User: The target is an HMA domain-containing protein from Campylobacterales: MIEAHDLERLSRYFTPIHHVPGRIRLRVDPAIQKESTETSLLDVESFIDKIPGIKSLKINKLVASLTIEYDKAIFPFSLWEDLLGRKNLEEVAARIDTLTKEIRARG

The starting antibody Fv is: VH: QVQLQESGPGLVKPSETLSLTCTVSGYSISDDDDLGWIRQPPGKGLEWIGSIYYGGTPFYNPSLKTRVTISVDTSKNQFSLKLSSVTAADTAVYYCARLSYDDDDDDDDDDDDKYIWGQGTMVTVSS VL: QSALTQPPSASGSPGQSVTISCTGTSSDIGGLFFVSWYQQHPGKAPKLMIYEDSKRLSGVPDRFSGSKSGNTASLTVSGLQAEDEADYYCSSPFSGEDLVFGGGTKLTVL

Folding the sequences together gives this model.
């Protein structure tokens, strides 16, 4: 189960650079490494893979930017905007949980 | 073949604005690009000035942020640097750089066209 | 005063190996993020050699190798050749800065 306080805490490490429907670019704050336990570093790729509807992810590892292509029918543009603007996070968390369950049920 | 070339005045008076343009050839600037400006004072190391992601907000070195503007002109396939209120401490070689892979990335390891820096242009701040 | 510390110089004879270190000076991020290495010959622009800690760009000889452990990255140049004489810079992104460069290491081939 995903909770709004986790979304609020983690989303602060990601800054939107550019967002059009189906494609978003983000800057990752390297301080996100502190979110992992001492046994493993939080892998940006592993964290993003938990978001339903991701089609592809490309990291520019020189400057800590990333580009995400996503299925806007599964994870709509407005849900991204709410998540990264830290708006309606209870509803965002509930929607992500529902979408994650639907994806697991299909496969 | 991708090439980046800096242009602008080589001499700037103190307190004025340093203005440089980077002309990109062999590749059209796109909203997936990470482009940057870096400088190197004579005999010293490299200093990142800022990055721009076309279509997005520029990101600047905090020590320079109040004096820096980076912008893109896709109609000319160029991006630019403006640094205001210059002093002798701003004397340096200025480089523009492509800091991102192309989205049309293939498995070919011909990286000569990616992660390209310009040849650099010397800017002297002097009375 | 860079957040990345490199030795100012290193040297070796042809055929030997030399290792150049790059150490983060801030403990606030828990370690270096992705590290890159640049080679700069006199009068030339820097050229990216290594990215993502240890990946060589195409055309970079495999005698250049990168590694990282915690807060320290290393560039090892084995089988030194005359053309390896250059300045070497590490870089890594930090909070608030897309590229932080080390102070540079002048490699001399004796």
């Amino acid at each position: 189960m995903i909770e709004a306080h986790d979304l609020e805490r983690l989303s602060r490490y990601f800054t939107p650079i550019h967002h059009v429907p189906g494609r978003i670019r983000l800057r990752v704050d390297p301080a996100i490494q502190k979110e992992s336990t001492e046994t493993s570093l939080l892998d940006v790729e592993s964290f993003i893979d938990k978001i339903p509807g991701i089609k592809s992810l490309k990291i520019n590892k020189l400057v800590a930017s990333l580009t995400i292509e996503y299925d806007k029918a599964i994870f709509p543009f407005s849900l991204w905007e709410d998540l990264l603007g830290r708006k309606n996070l209870e509803e965002v968390a509930a929607r992500i949980d529902t979408l994650t369950k639907e994806i697991r049920a299909r496969g | 073949q991708v090439q980046l070339q800096e242009s602008g005045p080589g001499l700037v008076k103190p307190s004025e604005t340093l203005s440089l343009t980077c002309t990109v050839s062999g590749y059209s600037i796109s909203d997936d690009d990470d482009l940057g400006w870096i400088r190197q004072p004579p005999g010293k190391g490299l200093e990142w000035i800022g990055s721009i992601y076309y279509g997005g907000t520029p990101f600047y070195n905090p020590s320079l942020k109040t004096r820096v503007t980076i912008s893109v002109d896709t109609s000319k396939n160029q991006f630019s640097l403006k640094l205001s209120s210059v002093t002798a401490a701003d004397t340096a070689v200025y480089y523009c750089a492509r800091l991102s892979y192309d989205d049309d990335d293939d498995d070919d390891d011909d990286d000569d066209d990616k992660y390209i820096w310009g040849q650099g242009t010397m800017v002297t701040v002097s009375s | 005063q860079s957040a990345l510390t490199q030795p100012p110089s290193a040297s070796g004879s042809p055929g030997q190996s030399v290792t150049i270190s790059c150490t983060g000076t801030s403990s606030d991020i828990g370690g270096l993020f992705f590290v890159s290495w640049y080679q700069q010959h006199p009068g030339k622009a820097p050229k990216l050699m290594i990215y993502e800690d240890s990946k060589r760009l195409s055309g970079v000889p495999d005698r250049f190798s990168g590694s990282k452990s915690g807060n320290t990255a290393s560039l090892t140049v084995s089988g030194l050749q005359a053309e390896d004489e250059a300045d070497y810079y590490c870089s890594s992104p930090f909070s608030g800065e897309d590229l932080v460069f080390g102070g540079g290491t002048k490699l001399t081939v004796l």

Where do they meet?

Model: The target presents strands bearing I17, R23, R25 and R27, a helix beginning at P30, and a loop from K61 to V63. Numbering is sequential along each chain. All structures and outcomes here are computed at the interface, not measured.

User: Heavy-chain L99 touches target N60 and V63, and light-chain F33 rests on target P30, Q33 and A64. Do heavy-chain L99M and light-chain F33T strengthen or weaken the complex?

Model: They weaken it greatly in the prediction. Methionine keeps leucine's contacts, while threonine reaches only P30. Losing the ring is the likelier cause, though this trial cannot separate the two.

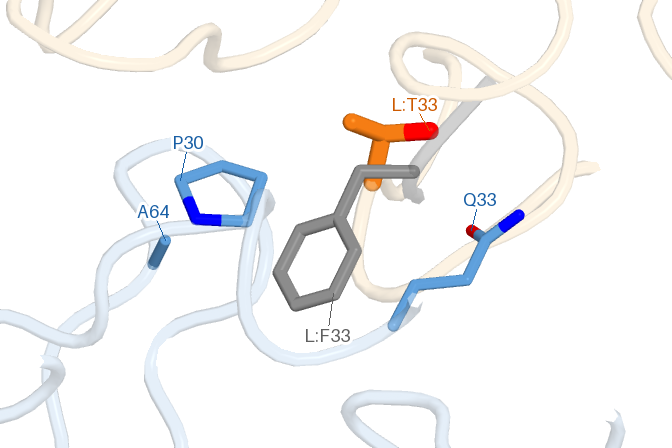
Light-chain F33T near target P30, Q33 and A64, with the old side chain gray, the new orange and target residues blue. Each close-up shows one of several predicted models, with close polar atoms joined by dashes; the text counts only contacts that most of the models share.

User: Heavy-chain D105 has no steady contact, and light-chain L99 lies against target V63. Does the variant with heavy-chain D105Q and light-chain L99Y weaken or strengthen association?

Model: It weakens the predicted association. Glutamine finds no partner. Tyrosine adds a hydrogen bond to V63's backbone, but bonds to target S65 and R27 vanish, perhaps because its bulk shifts the fit.

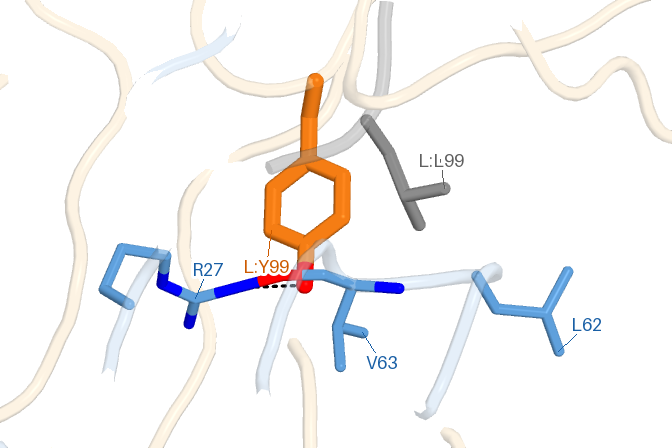
Light-chain L99Y near target R27, L62 and V63.

User: Heavy-chain D31, F59 and L99 meet target R25, R27 and N60/V63 respectively. Are D31N, F59S and L99P harmful or helpful?

Model: Very harmful, as modelled. All three positions lose their hold, including backbone hydrogen bonds to R25 and N60. Serine is too small to cover R27 and proline cannot donate a backbone hydrogen bond, so several causes are plausible.

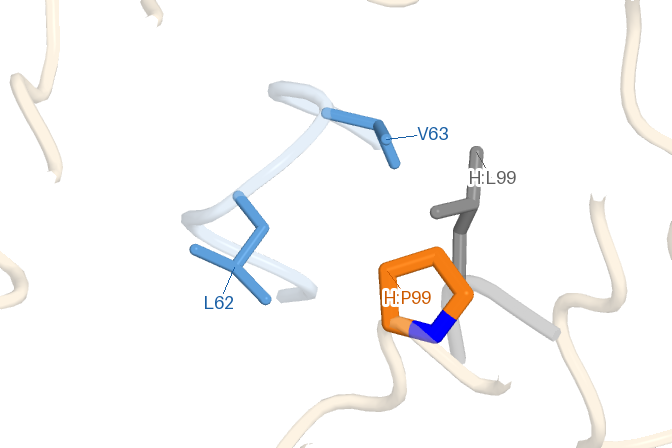
Heavy-chain L99P near target L62 and V63.

User: Light-chain F34 sits against target I59 and K61. Should F34W be avoided?

Model: No, it boosts predicted binding and enters the template, the best design so far. Tryptophan keeps both contacts and adds target V44 and A64, so its larger ring probably fills this greasy patch better.

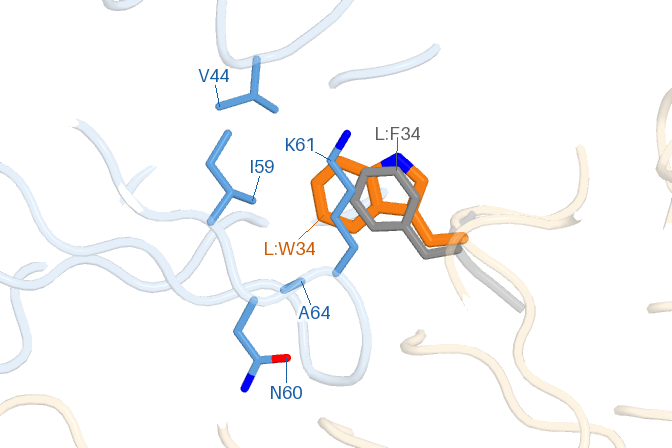
Light-chain F34W among target V44, I59, K61 and A64.

User: Light-chain W34 covers that patch, F94 forms a backbone hydrogen bond with target R27, and G96 grazes R27. What would you expect from W34V, F94Y and G96Y?

Model: Expect weaker binding. Valine retains only K61, and both tyrosines merely brush the target. The uncovered patch probably contributes.

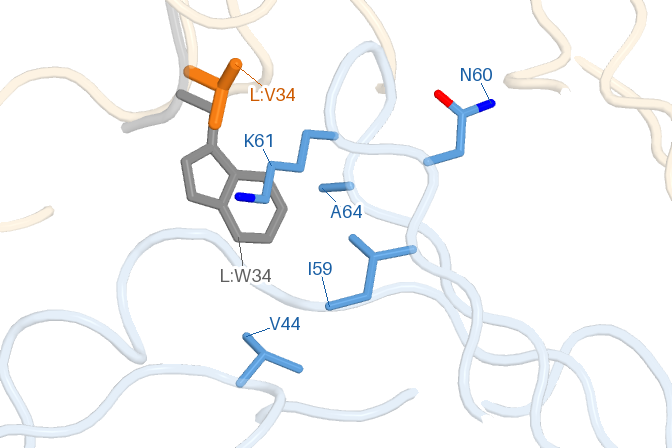
Light-chain W34V near target V44, I59, K61 and A64.

User: Light-chain S95 hydrogen-bonds to target D29, while D98 forms a salt bridge with target R27 and touches V63. Are S95F and D98F bad news?

Model: Yes, predicted binding falls. The rings lie against the same residues but lose both polar interactions, probably a poor trade beside charged side chains.

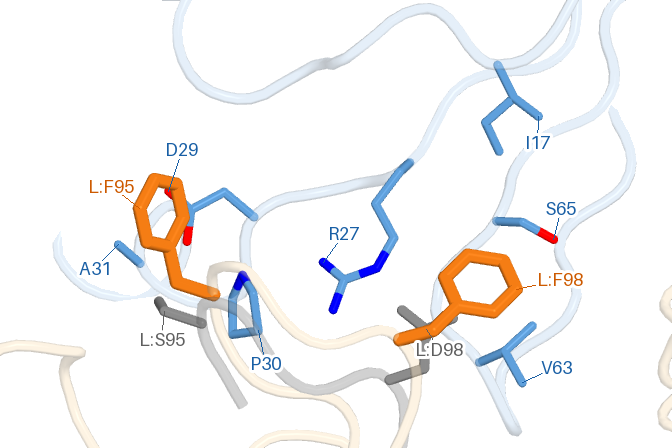
Light-chain S95F and D98F near target R27, D29 and V63.

User: Light-chain L32 skims target Q33, F33 covers target P30, I32, Q33 and A64, and D98 pairs with target R27. Do L32I, F33L and D98A strengthen or weaken the complex?

Model: Neither, in the prediction, so the template stays. Isoleucine still skims Q33, leucine holds P30 and Q33, and alanine touches only V63. The R27 salt bridge may be dispensable.

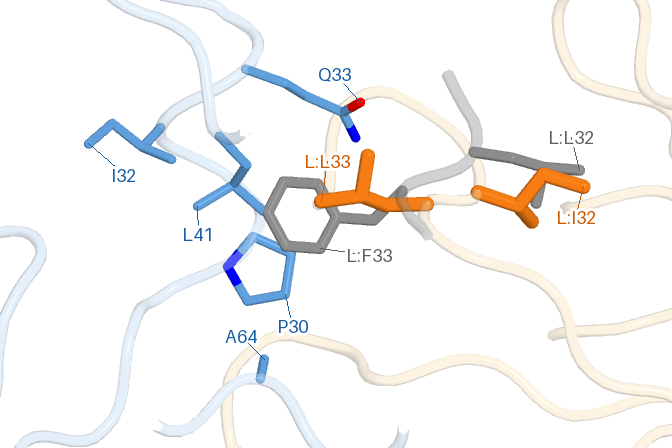
Light-chain L32I and F33L near target P30, I32, Q33 and A64.

User: Light-chain F94 bonds to target R27 through the backbone, and D98 through its charge. Does the F94G and D98A variant weaken or strengthen association?

Model: It strengthens the predicted association, and both substitutions join the template. Both R27 bonds disappear, while light-chain L99 settles on target V63 and heavy-chain D32 pairs with target R25. Smaller residues may let the loop seat better, though neither can be credited alone.

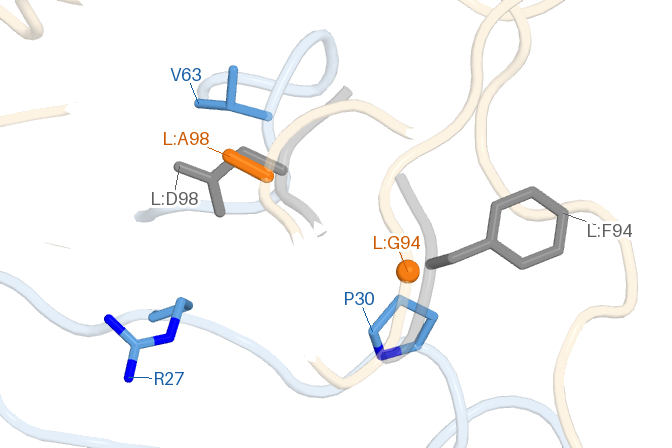
Light-chain F94G and D98A near target R27, P30 and V63.

User: Light-chain F33 covers target P30, Q33 and A64, and W34 covers target I59, K61 and A64. Are F33V and W34E harmful or helpful?

Model: Severely harmful in the model. Valine keeps only P30. Glutamate makes a salt bridge with K61, but light-chain E52 loses its own, so nonpolar contact is apparently surrendered for little return.

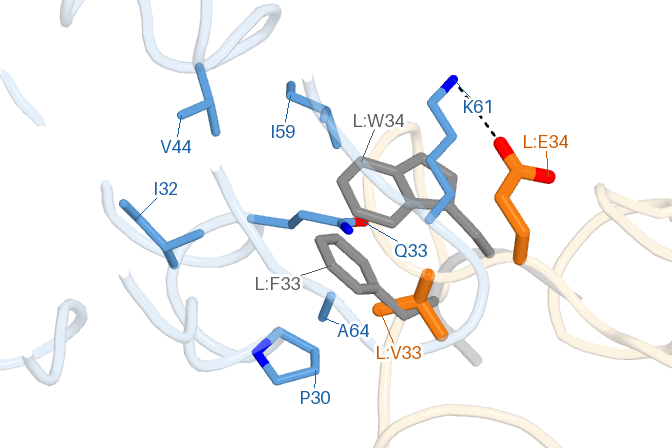
Light-chain F33V and W34E near target P30, Q33, I59, K61 and A64.

User: Heavy-chain G56 grazes target I17 and H18, heavy-chain L99 meets target N60, L62 and V63, and light-chain E52 pairs with target K61. Should heavy-chain G56V and L99V with light-chain E52D be avoided?

Model: Not necessarily; they are predicted to be neutral, and the template stands. The shorter residues at 99 and 52 preserve their contacts. V56 leans on H18, but neighboring backbone bonds to I17 and H18 disappear, possibly cancelling the gain.

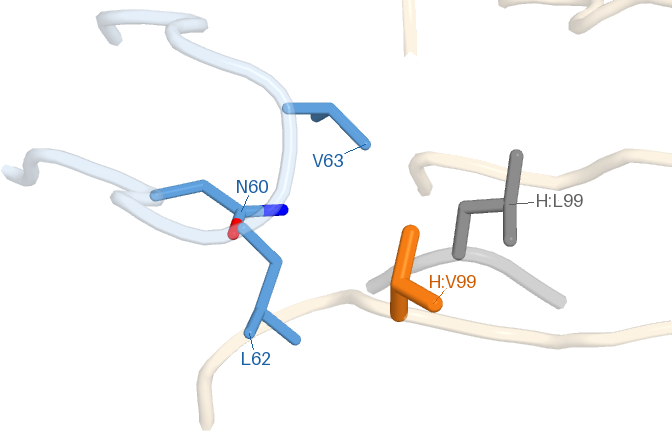
Heavy-chain L99V near target N60, L62 and V63.

User: Heavy-chain D34 now only brushes target V63 and S65, and light-chain L32 has a backbone hydrogen bond with target Q33. What would you expect from heavy-chain D34A and light-chain L32I?

Model: Expect weaker binding. Alanine makes little contact, and isoleucine trades the bond for packing on target I32 and Q33. Light-chain F33 and W34 both lose contacts, suggesting their loop is displaced.

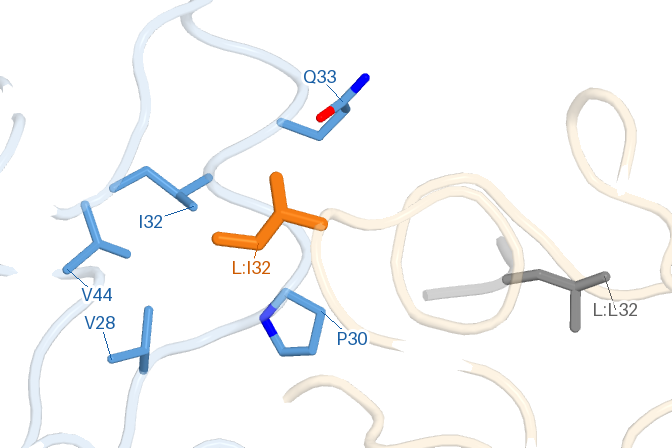
Light-chain L32I near target P30, I32 and Q33, with the old binder laid onto the new pose.

User: Heavy-chain D34 brushes target V63 and S65, heavy-chain S100 skims target N60, and light-chain E97 has no steady partner. Are heavy-chain D34A and S100G with light-chain E97Y bad news?

Model: No, predicted binding improves, and all three enter the template. None makes firm contact. Light-chain G30 gains a backbone bond to target Q33, while light-chain E52 loses its salt bridge to target K61. These contacts do not readily explain the gain.

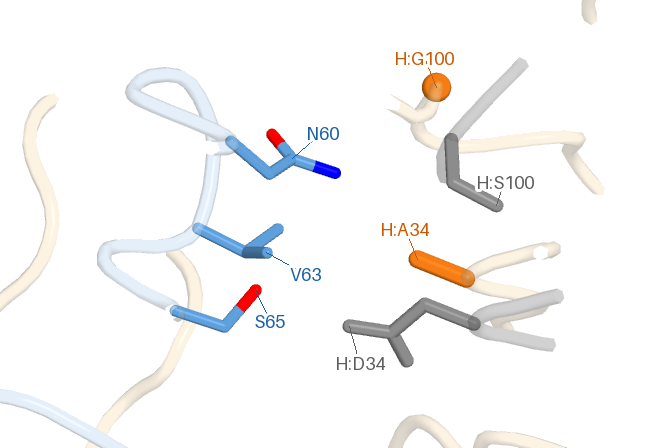
Heavy-chain D34A and S100G near target N60, V63 and S65.

User: Light-chain S95 hydrogen-bonds to target D29, and light-chain L99 rests on target L62 and V63. Do S95R and L99F strengthen or weaken the complex?

Model: They weaken it, as computed. Arginine forms a salt bridge with D29, but phenylalanine loses L62 and light-chain P93 loses V63. The extra bulk may crowd this loop.

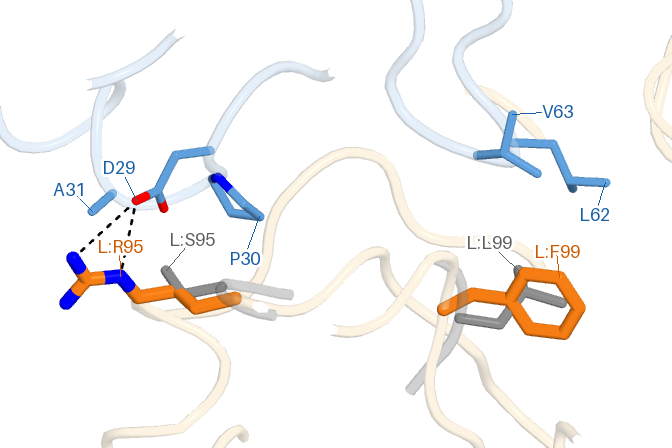
Light-chain S95R and L99F near target D29, L62 and V63.

User: Light-chain F33 lies on target P30, Q33 and A64. Does the F33Y variant weaken or strengthen association?

Model: Neither, in the prediction, so F33 stays. Tyrosine gains target A31 and K34 but gives up A64, apparently an even exchange.

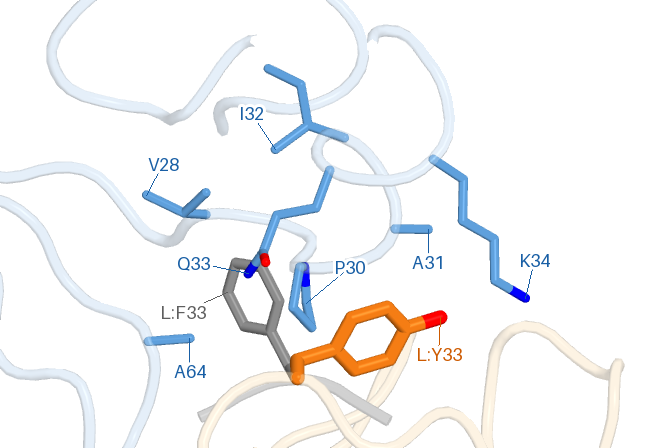
Light-chain F33Y near target P30, A31, Q33, K34 and A64.

User: Which design is best overall?

Model: The template carrying heavy-chain D34A and S100G with light-chain F34W, F94G, E97Y and D98A. It is predicted to bind far better than the start, with a confidently modelled interface: VH: QVQLQESGPGLVKPSETLSLTCTVSGYSISDDDALGWIRQPPGKGLEWIGSIYYGGTPFYNPSLKTRVTISVDTSKNQFSLKLSSVTAADTAVYYCARLGYDDDDDDDDDDDDKYIWGQGTMVTVSS VL: QSALTQPPSASGSPGQSVTISCTGTSSDIGGLFWVSWYQQHPGKAPKLMIYEDSKRLSGVPDRFSGSKSGNTASLTVSGLQAEDEADYYCSSPGSGYALVFGGGTKLTVL

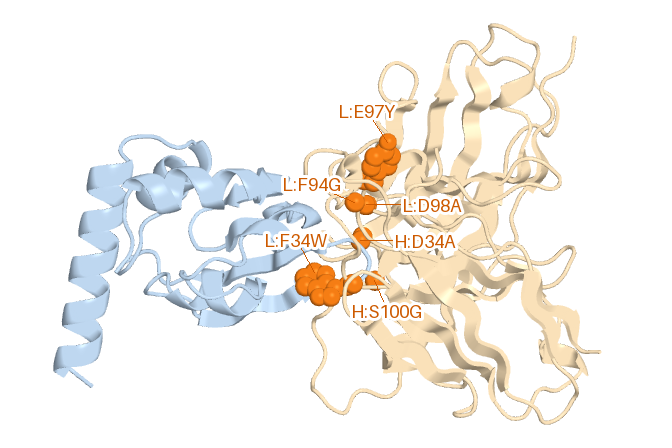
The whole final complex, with the target pale blue, the binder pale orange and side chains differing from the start as orange spheres.

User: What does this target want from a binder?

Model: The predictions favor tryptophan at light-chain 34 against target I59, K61 and A64, and phenylalanine or tyrosine at light-chain 33 over target P30 and Q33. Target L62 and V63 suit aliphatic residues at position 99 of both chains. Light-chain S95 supplies a small partner for target D29, heavy-chain D31 and D32 complement target R23 and R25, and small residues at light-chain 94 and 98 work together.

The predictions argue against valine or threonine at light-chain 33, valine or glutamate at light-chain 34, bulk at light-chain 95, rings at light-chain 99 and proline at heavy-chain 99. Those warnings all come from combined substitutions, so individual blame remains uncertain.